Antibody Fv variants against a 4Fe-4S dicluster domain-containing protein

Target, a 4Fe-4S dicluster domain-containing protein from Methanosarcinales: MKMIVRISSAAHDPVLAKVILSTGVAINVDRADLDATSGEIVLEVPADSCARVANAFEREGASVAVLEHPIIRDNDECVHCGACIGICPVNVFTYEPDWSVAMDESKCIQCGTCITACPHDALTIEIEPE

Starting binder, with heavy (HC) and light (LC) chains each numbered sequentially: VH: QVQLVQSGAEVKKPGASVKVSCKASGYTFTDFNMHWVRQAPGQGLEWMGRIDILLNNTKYAPRLQDRVTMTRDTSTSTVYMELSSLRSEDTAVYYCARYERTSLDYWGQGTTVTVSS VL: DVVMTQSPLSLPVTLGQPASISCKSSQSLQDGDGKNYLNWFQQRPGQSPRRLIYEVSNRASGVPDRFSGSGSGTDFTLKISRVEAEDVGVYYCMQDDYLPPTFGQGTRLEIK

Computed backbone of the complex, before any changes:
């Protein structure tokens, strides 16, 4: 399961490390964007540990949400041009045998690159980071 | 200093809705989740739910899930709790409380909601 | 839901004497990250609840050191070493290990 975590506390708080140590869960970091005052992290967490890890982050003062639909496609706007296939770093988009574009949203790390690249504006991120 | 100031007392008829506000000050509003807890007359405390201010994400007590809505306005540092389809059993004092670490560290002054015919 | 059971429900105490309040959970509070997220709150007459103790034994800021918490698993205790007049009120335990968070039914502390 993918999870987005936002840290709005002072820099150098080892929130991720504290959560790993306190839960004992192996957590893969898919994307991190951190600076001195804030951070956003996209994590891969085992499905059976997801609630426990989410609670641990909240207890450390982080905001956390499970990503059910990391990327959303408007199928009325999508013309299956394949522009997104070429730019996705994690292969969310692939061709099917009929040349339609399939989307495996479970691979999405919310980098946003495909959104700006889509010539038909068919892609959005529904989890707002503000 | 942290303050949570709630809206004034409300008297409602059964079947109506109530919306209670909780204005936060003295801290960075988006850094902390806000919880709602109610207390019926002469009774103990009942957790209603919480809102993650930063992500605008909510969790509600299962028994209230169909009737409660929590929202926030970051421009005014205010959280709202709306309870619909009011019953006489909903007569209570409603508290907002800030979540810090593993606990509710600051509580609002409470808002009395009376549901009577 | 995890049921939190407090005893006694009414606790008359002589000024200057110790007081002890028990809180028992219907299941072990060691789920989640292996910590006990057991809290104690004080509600003075006519006031909002106030945090006393978090994570079993940590005193909140401004709470006198005559208040202490202990316990693990299913059994937790709040102790007041010497009761003062200002300690009158209702005391609640709360668990936050499992959703939804749940409170004990409260212990009313009164001065004899």
């Amino acid at each position: 399961m993918k999870m987005i975590v936002r840290i709005s506390s002072a820099a150098h708080d080892p929130v991720l490390a504290k959560v790993i140590l306190s839960t004992g869960v192996a957590i893969n970091v898919d994307r991190a964007d951190l600076d001195a005052t804030s951070g956003e992290i996209v994590l891969e967490v085992p499905a059976d540990s997801c609630a426990r890890v989410a609670n641990a982050f909240e207890r450390e003062g982080a905001s956390v949400a499970v990503l059910e639909h990391p990327i959303i496609r408007d199928n009325d706007e999508c013309v299956h041009c394949g522009a997104c296939i070429g730019i996705c770093p994690v292969n969310v988009f692939t061709y099917e045998p009929d040349w339609s574009v399939a989307m495996d949203e479970s691979k999405c790390i919310q980098c946003g690159t495909c959104i700006t690249a889509c010539p038909h504006d068919a892609l959005t991120i529904e989890i707002e980071p503000e | 200093q942290v303050q949570l100031v709630q809206s004034g007392a409300e008297v409602k008829k059964p079947g109506a809705s109530v919306k209670v506000s909780c204005k936060a000050s003295g801290y960075t509003f988006t850094d902390f989740n806000m919880h709602w807890v109610r207390q019926a007359p002469g009774q103990g405390l009942e957790w209603m739910g919480r809102i993650d201010i930063l992500l605008n994400n909510t969790k509600y007590a299962p028994r209230l899930q169909d009737r409660v809505t929590m929202t926030r306005d970051t421009s005014t540092s205010t959280v709202y709790m709306e309870l619909s389809s009011l019953r006489s059993e909903d007569t209570a004092v409603y508290y907002c409380a800030r979540y810090e670490r593993t606990s509710l560290d600051y509580w609002g002054q409470g808002t009395t909601v009376t549901v009577s015919s | 839901d995890v049921v939190m059971t407090q005893s006694p429900l009414s606790l008359p105490v002589t000024l200057g004497q110790p007081a002890s309040i028990s809180c028992k959970s219907s299941q072990s509070l060691q789920d989640g990250d292996g910590k006990n997220y057991l809290n104690w709150f004080q509600q003075r007459p006519g006031q909002s609840p106030r945090r006393l103790i978090y994570e079993v034994s940590n005193r909140a800021s401004g709470v006198p050191d005559r208040f202490s918490g202990s316990g693990s698993g299913t059994d937790f205790t709040l102790k007041i070493s010497r009761v003062e007049a200002e300690d009158v009120g209702v005391y609640y335990c709360m668990q936050d290990d499992y959703l939804p968070p749940t409170f004990g039914q409260g212990t009313r502390l009164e001065i004899k």

All structures and binding effects described here are computed predictions; none has been measured.

1. Q: Is predicted complex formation favoured or disfavoured by HC Leu55Glu + LC Asp33Trp? A: Disfavoured, so the starting design remains the parent, the best design so far. There, HC Leu55 rests against target Arg6, Ser63 and Val64, and LC Asp33 against target Ser22. The mutant cannot be placed reliably, so its contacts are unknown. Charging a hydrophobic contact or crowding Ser22 could each be responsible.

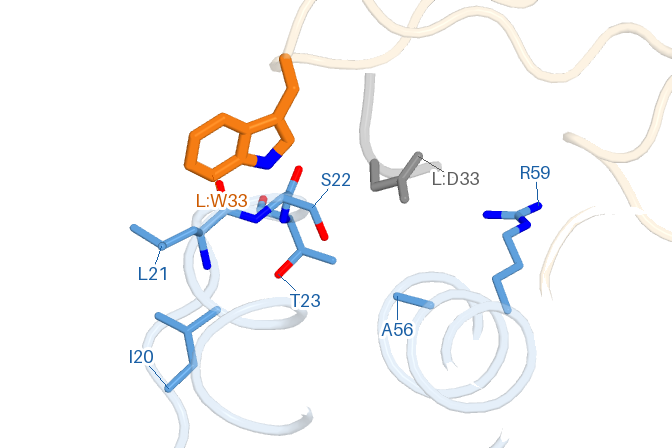
LC Asp33Trp overlaid on the parent's pose near target Leu21, Ser22 and Arg59, with the old side chain gray, the new one orange and target residues blue. Each close-up shows one of several predicted models, with close polar atoms joined by dashes; the discussion ignores those that don't recur across predictions.

2. Q: If HC Asp52Asn + HC Thr102Gln were the only difference from the parent, would predicted binding remain the same? A: No, it would decrease. The parent's HC Asp52 hydrogen-bonds to target Ser63, and HC Thr102 lies against target Arg59. Asparagine keeps aspartate's shape but loses its charge, which might weaken that bond. With two swaps and no dependable model of the complex, the cause stays open.

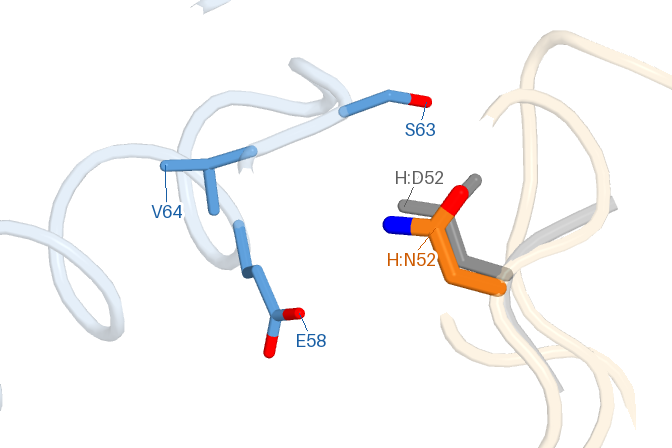
HC Asp52Asn overlaid on the parent's pose, beside target Glu58, Ser63 and Val64.

3. Q: What is the verdict on LC Asp33Lys + LC Tyr37Glu: tighter, looser or the same binding? A: Looser, by prediction. In the parent, LC Asp33 meets target Ser22 and LC Tyr37 leans on target Arg59. The mutant's placement is uncertain. Glutamate removes the aromatic ring and may bring negative charge near target Glu60, though the charge reversal at LC 33 could also matter.

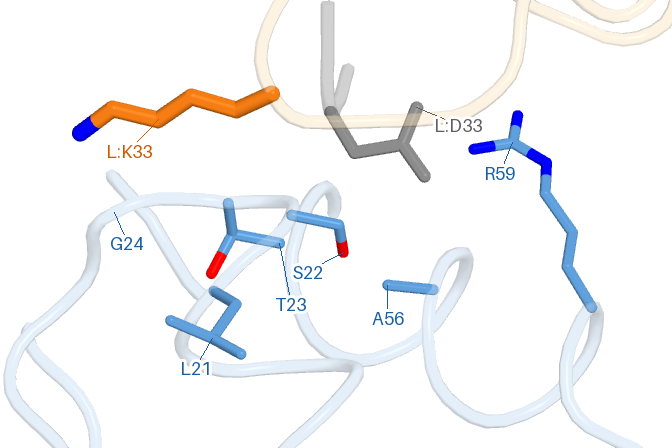
LC Asp33Lys overlaid on the parent's pose, near target Leu21, Ser22, Thr23 and Arg59.

4. Q: Weaker or stronger: the binder with HC Leu55Tyr? A: Stronger in the model, and this mutant becomes the parent. Tyrosine keeps leucine's contacts with target Arg6, Ser63 and Val64 and extends to Ile4, Ala65, Ile127 and Pro129. Hydrogen bonds also appear from HC Asp52 to the target's Val64 backbone and from HC Lys59 to target Asn55. This lone swap earns the credit, probably because the ring covers more of a largely hydrophobic patch on the target's strands and adjoining loop.

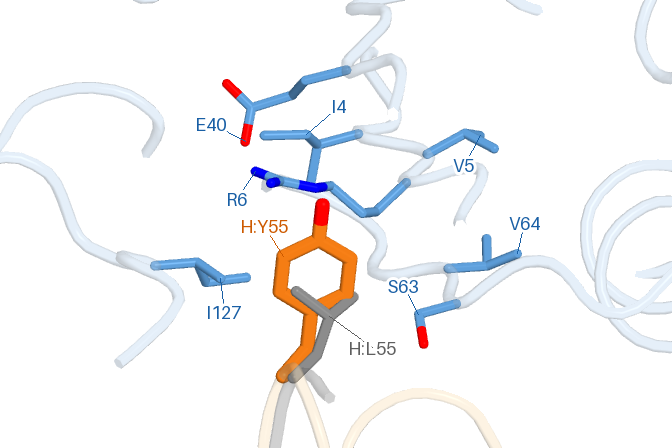
HC Leu55Tyr among target Ile4, Arg6, Glu40, Ser63, Val64 and Ile127.

5. Q: Should HC Thr30Val + HC Arg50Lys be avoided? A: No, the pair boosts predicted binding and is carried forward. HC Lys50 keeps arginine's salt bridge to target Glu58 and adds a hydrogen bond to Asn55 on the same helix. HC Val30 only grazes target Ser63, as threonine did, and now Glu130 too. HC Asn33 and HC His35 gain contacts with Glu58, and HC Asn57 with target Ala65, while HC Asp52, Asn57 and Lys59 lose hydrogen bonds to target Ser63, Val64 and Asn55 respectively. A closer fit around Glu58 may help, but neither swap can be credited alone.

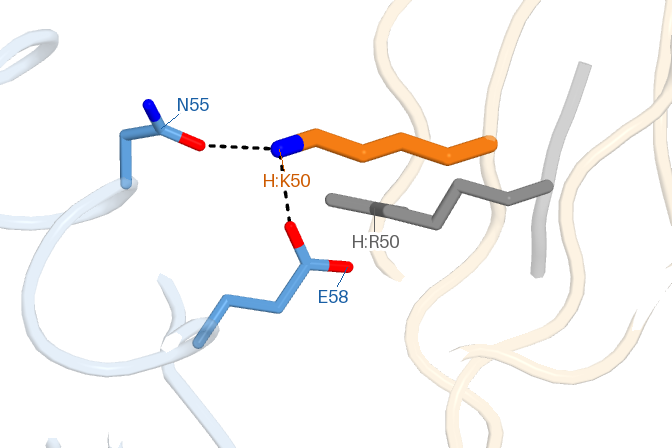
HC Arg50Lys beside target Asn55 and Glu58.

6. Q: Does HC Lys50Arg + HC Asn57Gln favour binding or disfavour it? A: Neither, it seems from the prediction, so the parent stays. HC Arg50 still pairs with target Glu58 but lacks lysine's bond to Asn55, and HC Gln57 touches target Ala65 as asparagine did. HC Asn33 and HC His35 let go of Glu58, while contacts form with target Ser63, Glu130 and the Arg59 backbone. These gains and losses may cancel.

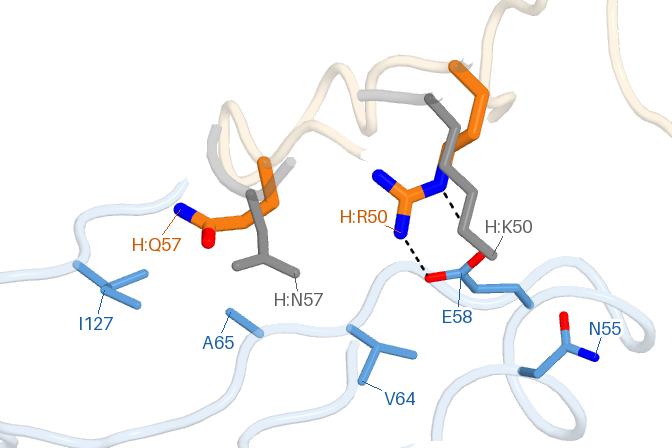
HC Lys50Arg + HC Asn57Gln with target Asn55, Glu58, Val64 and Ala65.

7. Q: Is complex formation favoured or disfavoured by LC Asp33Asn + LC Tyr37Arg? A: Neither; predicted formation is about the same, and the parent is kept. LC Asn33 retains contact with target Ser22, reaches Leu21 and hydrogen-bonds to the Lys18 backbone. LC Arg37 lies against target Arg59, like the tyrosine before it, and forms a salt bridge with Glu60. Repulsion between the neighbouring arginines may offset the additions.

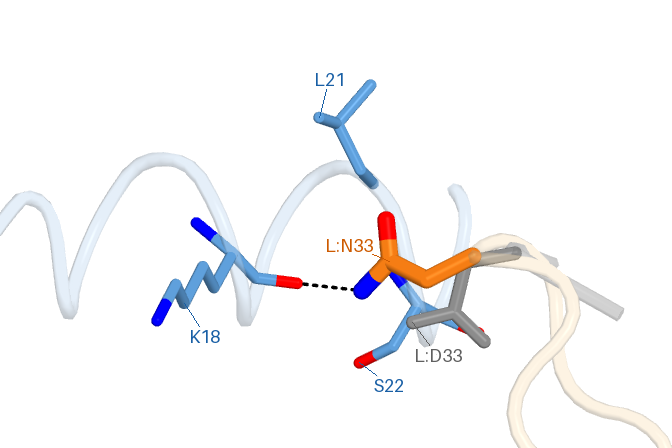
LC Asp33Asn beside target Lys18, Leu21 and Ser22.

8. Q: If HC Asn33Trp + HC Lys50Ser were the only difference from the parent, would binding remain the same? A: No, it is expected to decrease. HC Trp33 still touches target Glu58 but trades asparagine's hydrogen bond there for one to the Ala62 backbone. HC Ser50 makes no lasting contact, giving up lysine's links to target Asn55 and Glu58. Serine is probably too short, and a new salt bridge from HC Lys59 to Glu58 does not rescue the mutant. The bulky tryptophan may share the blame.

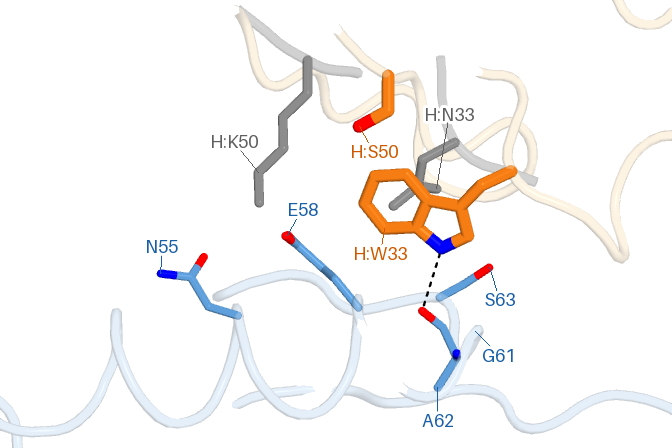
HC Asn33Trp + HC Lys50Ser with target Asn55, Glu58 and Ala62.

9. Q: What is the verdict on LC Asp31Lys + LC Asp96Tyr: tighter, looser or the same binding? A: Far looser, as computed. The parent's LC Asp31 sits against target Ser22, and LC Asp96 makes a backbone hydrogen bond with target Arg59. No trustworthy arrangement emerges for the mutant. Replacing two acids with a positive charge and a large ring may repel or crowd Arg59, but the effects cannot be separated.

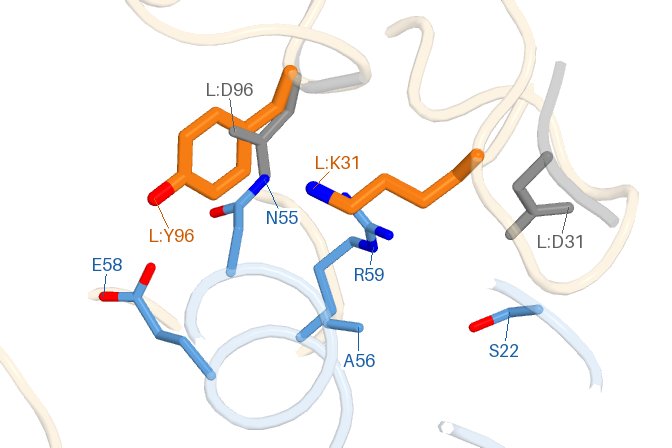
LC Asp31Lys + LC Asp96Tyr overlaid on the parent's pose, near target Ser22, Asn55 and Arg59.

10. Q: Weaker or stronger: the binder with HC Asp52Arg + LC Asp31Glu? A: Much weaker, by prediction. In the parent, HC Asp52 nestles against target Ser63 and hydrogen-bonds to the Val64 backbone, while LC Asp31 meets target Ser22. The mutant's contacts cannot be assigned. Arginine is the likelier cause, since its long side chain cannot accept a backbone hydrogen bond as aspartate can, although the milder LC swap is not tested alone.

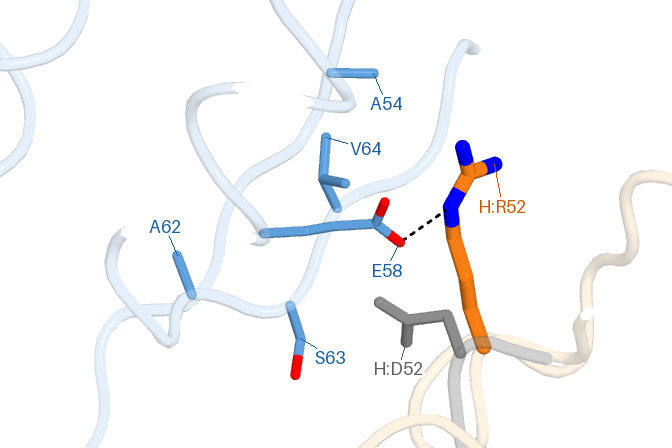
HC Asp52Arg near target Glu58, Ala62, Ser63 and Val64.

11. Q: Should HC Tyr55Phe be avoided? A: Not necessarily; it is predicted to be about neutral, and the parent keeps tyrosine. Phenylalanine loses the hydrogen bond to target Glu40 and the contact with Val5 that tyrosine makes in the current parent. It still covers target Ile4, Arg6, Ser63, Val64, Ala65, Ile127 and Pro129. This suggests that the ring supplies the benefit and the hydroxyl adds little.

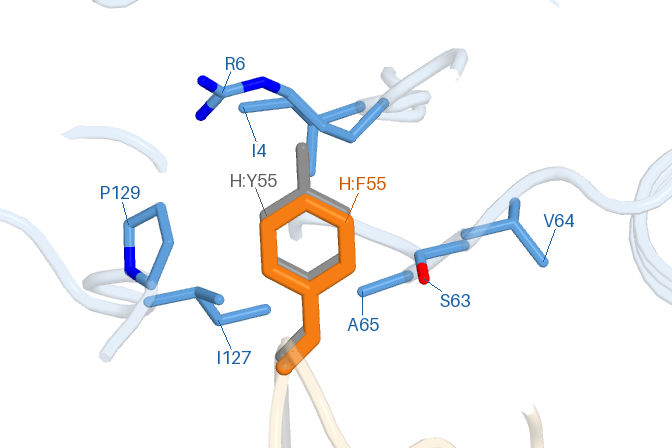
HC Tyr55Phe among target Ile4, Arg6, Val64, Ala65, Ile127 and Pro129.

12. Q: Does HC Thr102Tyr favour predicted binding or disfavour it? A: Neither, it seems, so threonine stays. Threonine simply touches target Arg59. Tyrosine keeps that contact, adds a hydrogen bond between the two backbones, and both touches and hydrogen-bonds to target Glu60. The contacts do not explain why these additions bring no clear gain.

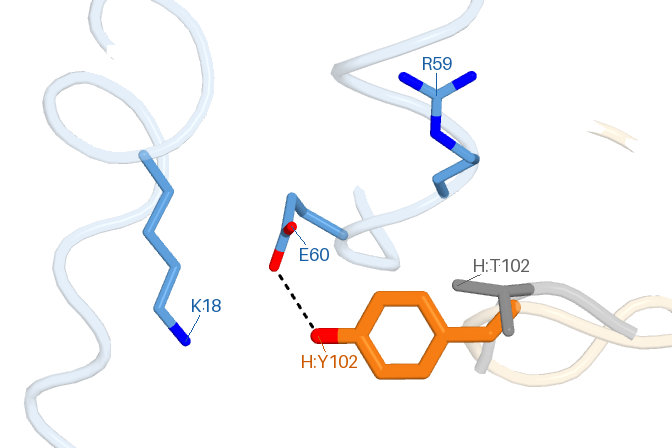
HC Thr102Tyr beside target Lys18, Arg59 and Glu60.

13. Q: Is complex formation favoured or disfavoured by LC Asp31Asn + LC Asp33Gln? A: Neither; modelled formation is essentially unaffected, and the parent stands. Both aspartates contact target Ser22. After the swaps, LC Asn31 only brushes target Ser22 and Arg59, and LC Gln33 shifts to target Leu21. Neither position appears to need a negative charge.

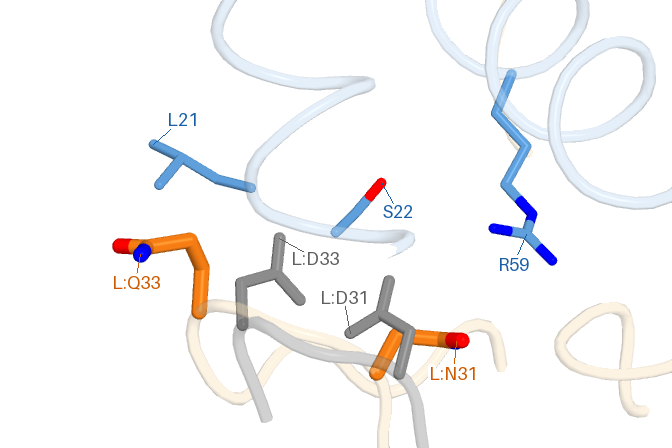
LC Asp31Asn + LC Asp33Gln with target Leu21, Ser22 and Arg59.

14. Q: If HC Leu54Trp + LC Asp97Phe were the only difference from the parent, would predicted binding remain the same? A: No, it would increase, and this mutant becomes the parent. HC Trp54 keeps leucine's contacts with target Arg6 and Ser63 and exchanges Pro129 for Glu130. Where LC Asp97 hardly reaches target Asn55 and Arg59, LC Phe97 makes backbone hydrogen bonds with both and lies against Arg59. HC Asp31 also gains a salt bridge to target Arg6. Aromatic rings often sit well against arginine, which could favour either swap.

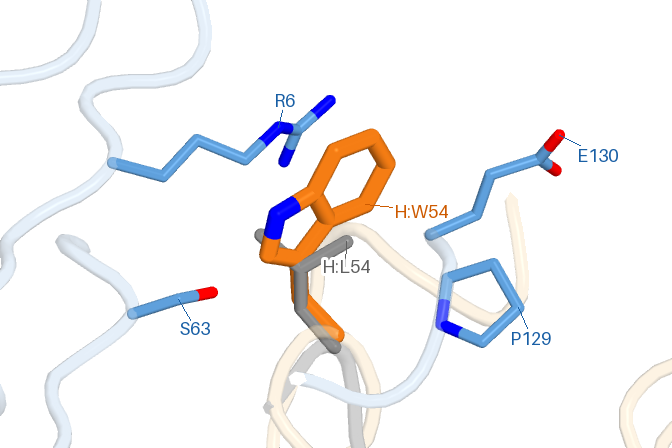
HC Leu54Trp among target Arg6, Ser63, Pro129 and Glu130.

15. Q: What is the verdict on HC Lys50Arg + LC Asp96Asn: tighter, looser or the same binding? A: Tighter in the prediction, and both swaps are kept. HC Arg50 preserves lysine's salt bridge to target Glu58, and LC Asn96, like aspartate, only skims target Arg59. Elsewhere HC Asp31 gains hydrogen bonds with target Ser8 and Ser9, while some contacts with Ser22, Ser63 and Ala65 are lost. The swapped residues' own contacts do not explain the gain. HC Lys50Arg is part of a neutral pair in mutant 6, which hints at LC Asn96 without isolating it.

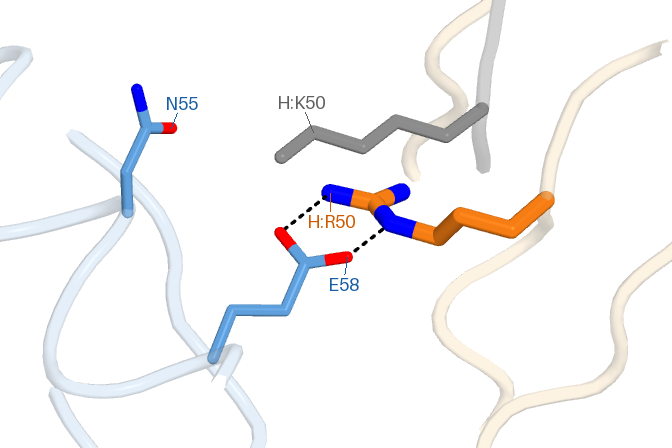
HC Lys50Arg beside target Asn55 and Glu58.

The best design overall is mutant 15: VH: QVQLVQSGAEVKKPGASVKVSCKASGYTFVDFNMHWVRQAPGQGLEWMGRIDIWYNNTKYAPRLQDRVTMTRDTSTSTVYMELSSLRSEDTAVYYCARYERTSLDYWGQGTTVTVSS VL: DVVMTQSPLSLPVTLGQPASISCKSSQSLQDGDGKNYLNWFQQRPGQSPRRLIYEVSNRASGVPDRFSGSGSGTDFTLKISRVEAEDVGVYYCMQNFYLPPTFGQGTRLEIK

It differs from the start by HC Thr30Val + HC Leu54Trp + HC Leu55Tyr + LC Asp96Asn + LC Asp97Phe, with HC 50 back at arginine. Its predicted binding is far better than the start's, and its interface is modelled with moderate confidence.

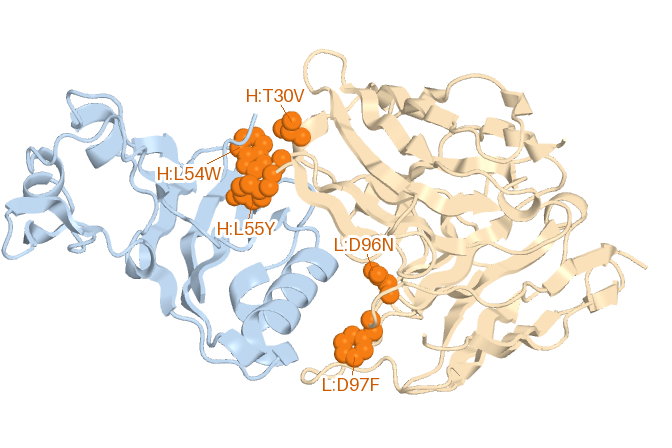
The whole final complex, with the target pale blue, the binder pale orange and side chains that differ from the start as orange spheres.

What does this target want from a binder? The predictions most clearly favour an aromatic ring, tyrosine or phenylalanine, at HC 55, covering the patch around target Ile4, Val64 and Ile127. From paired swaps, they also favour aspartate at HC 52 for target Ser63 and the Val64 backbone, and arginine or lysine at HC 50 for target Glu58. HC Trp54 and LC Phe97 are favoured together, facing target Arg6 and Arg59, as is LC Asn96 alongside HC Arg50. HC Asp31 engages target Arg6, Ser8 and Ser9 but is never varied.

The models tolerate neutral amides at LC 31 and LC 33, and tyrosine at HC 102, without clear gain. They argue against glutamate at HC 55 or LC 37, serine at HC 50, asparagine or arginine at HC 52, lysine at LC 31, lysine or tryptophan at LC 33, and tyrosine at LC 96, though each of these appears only with a second swap that may share the cost.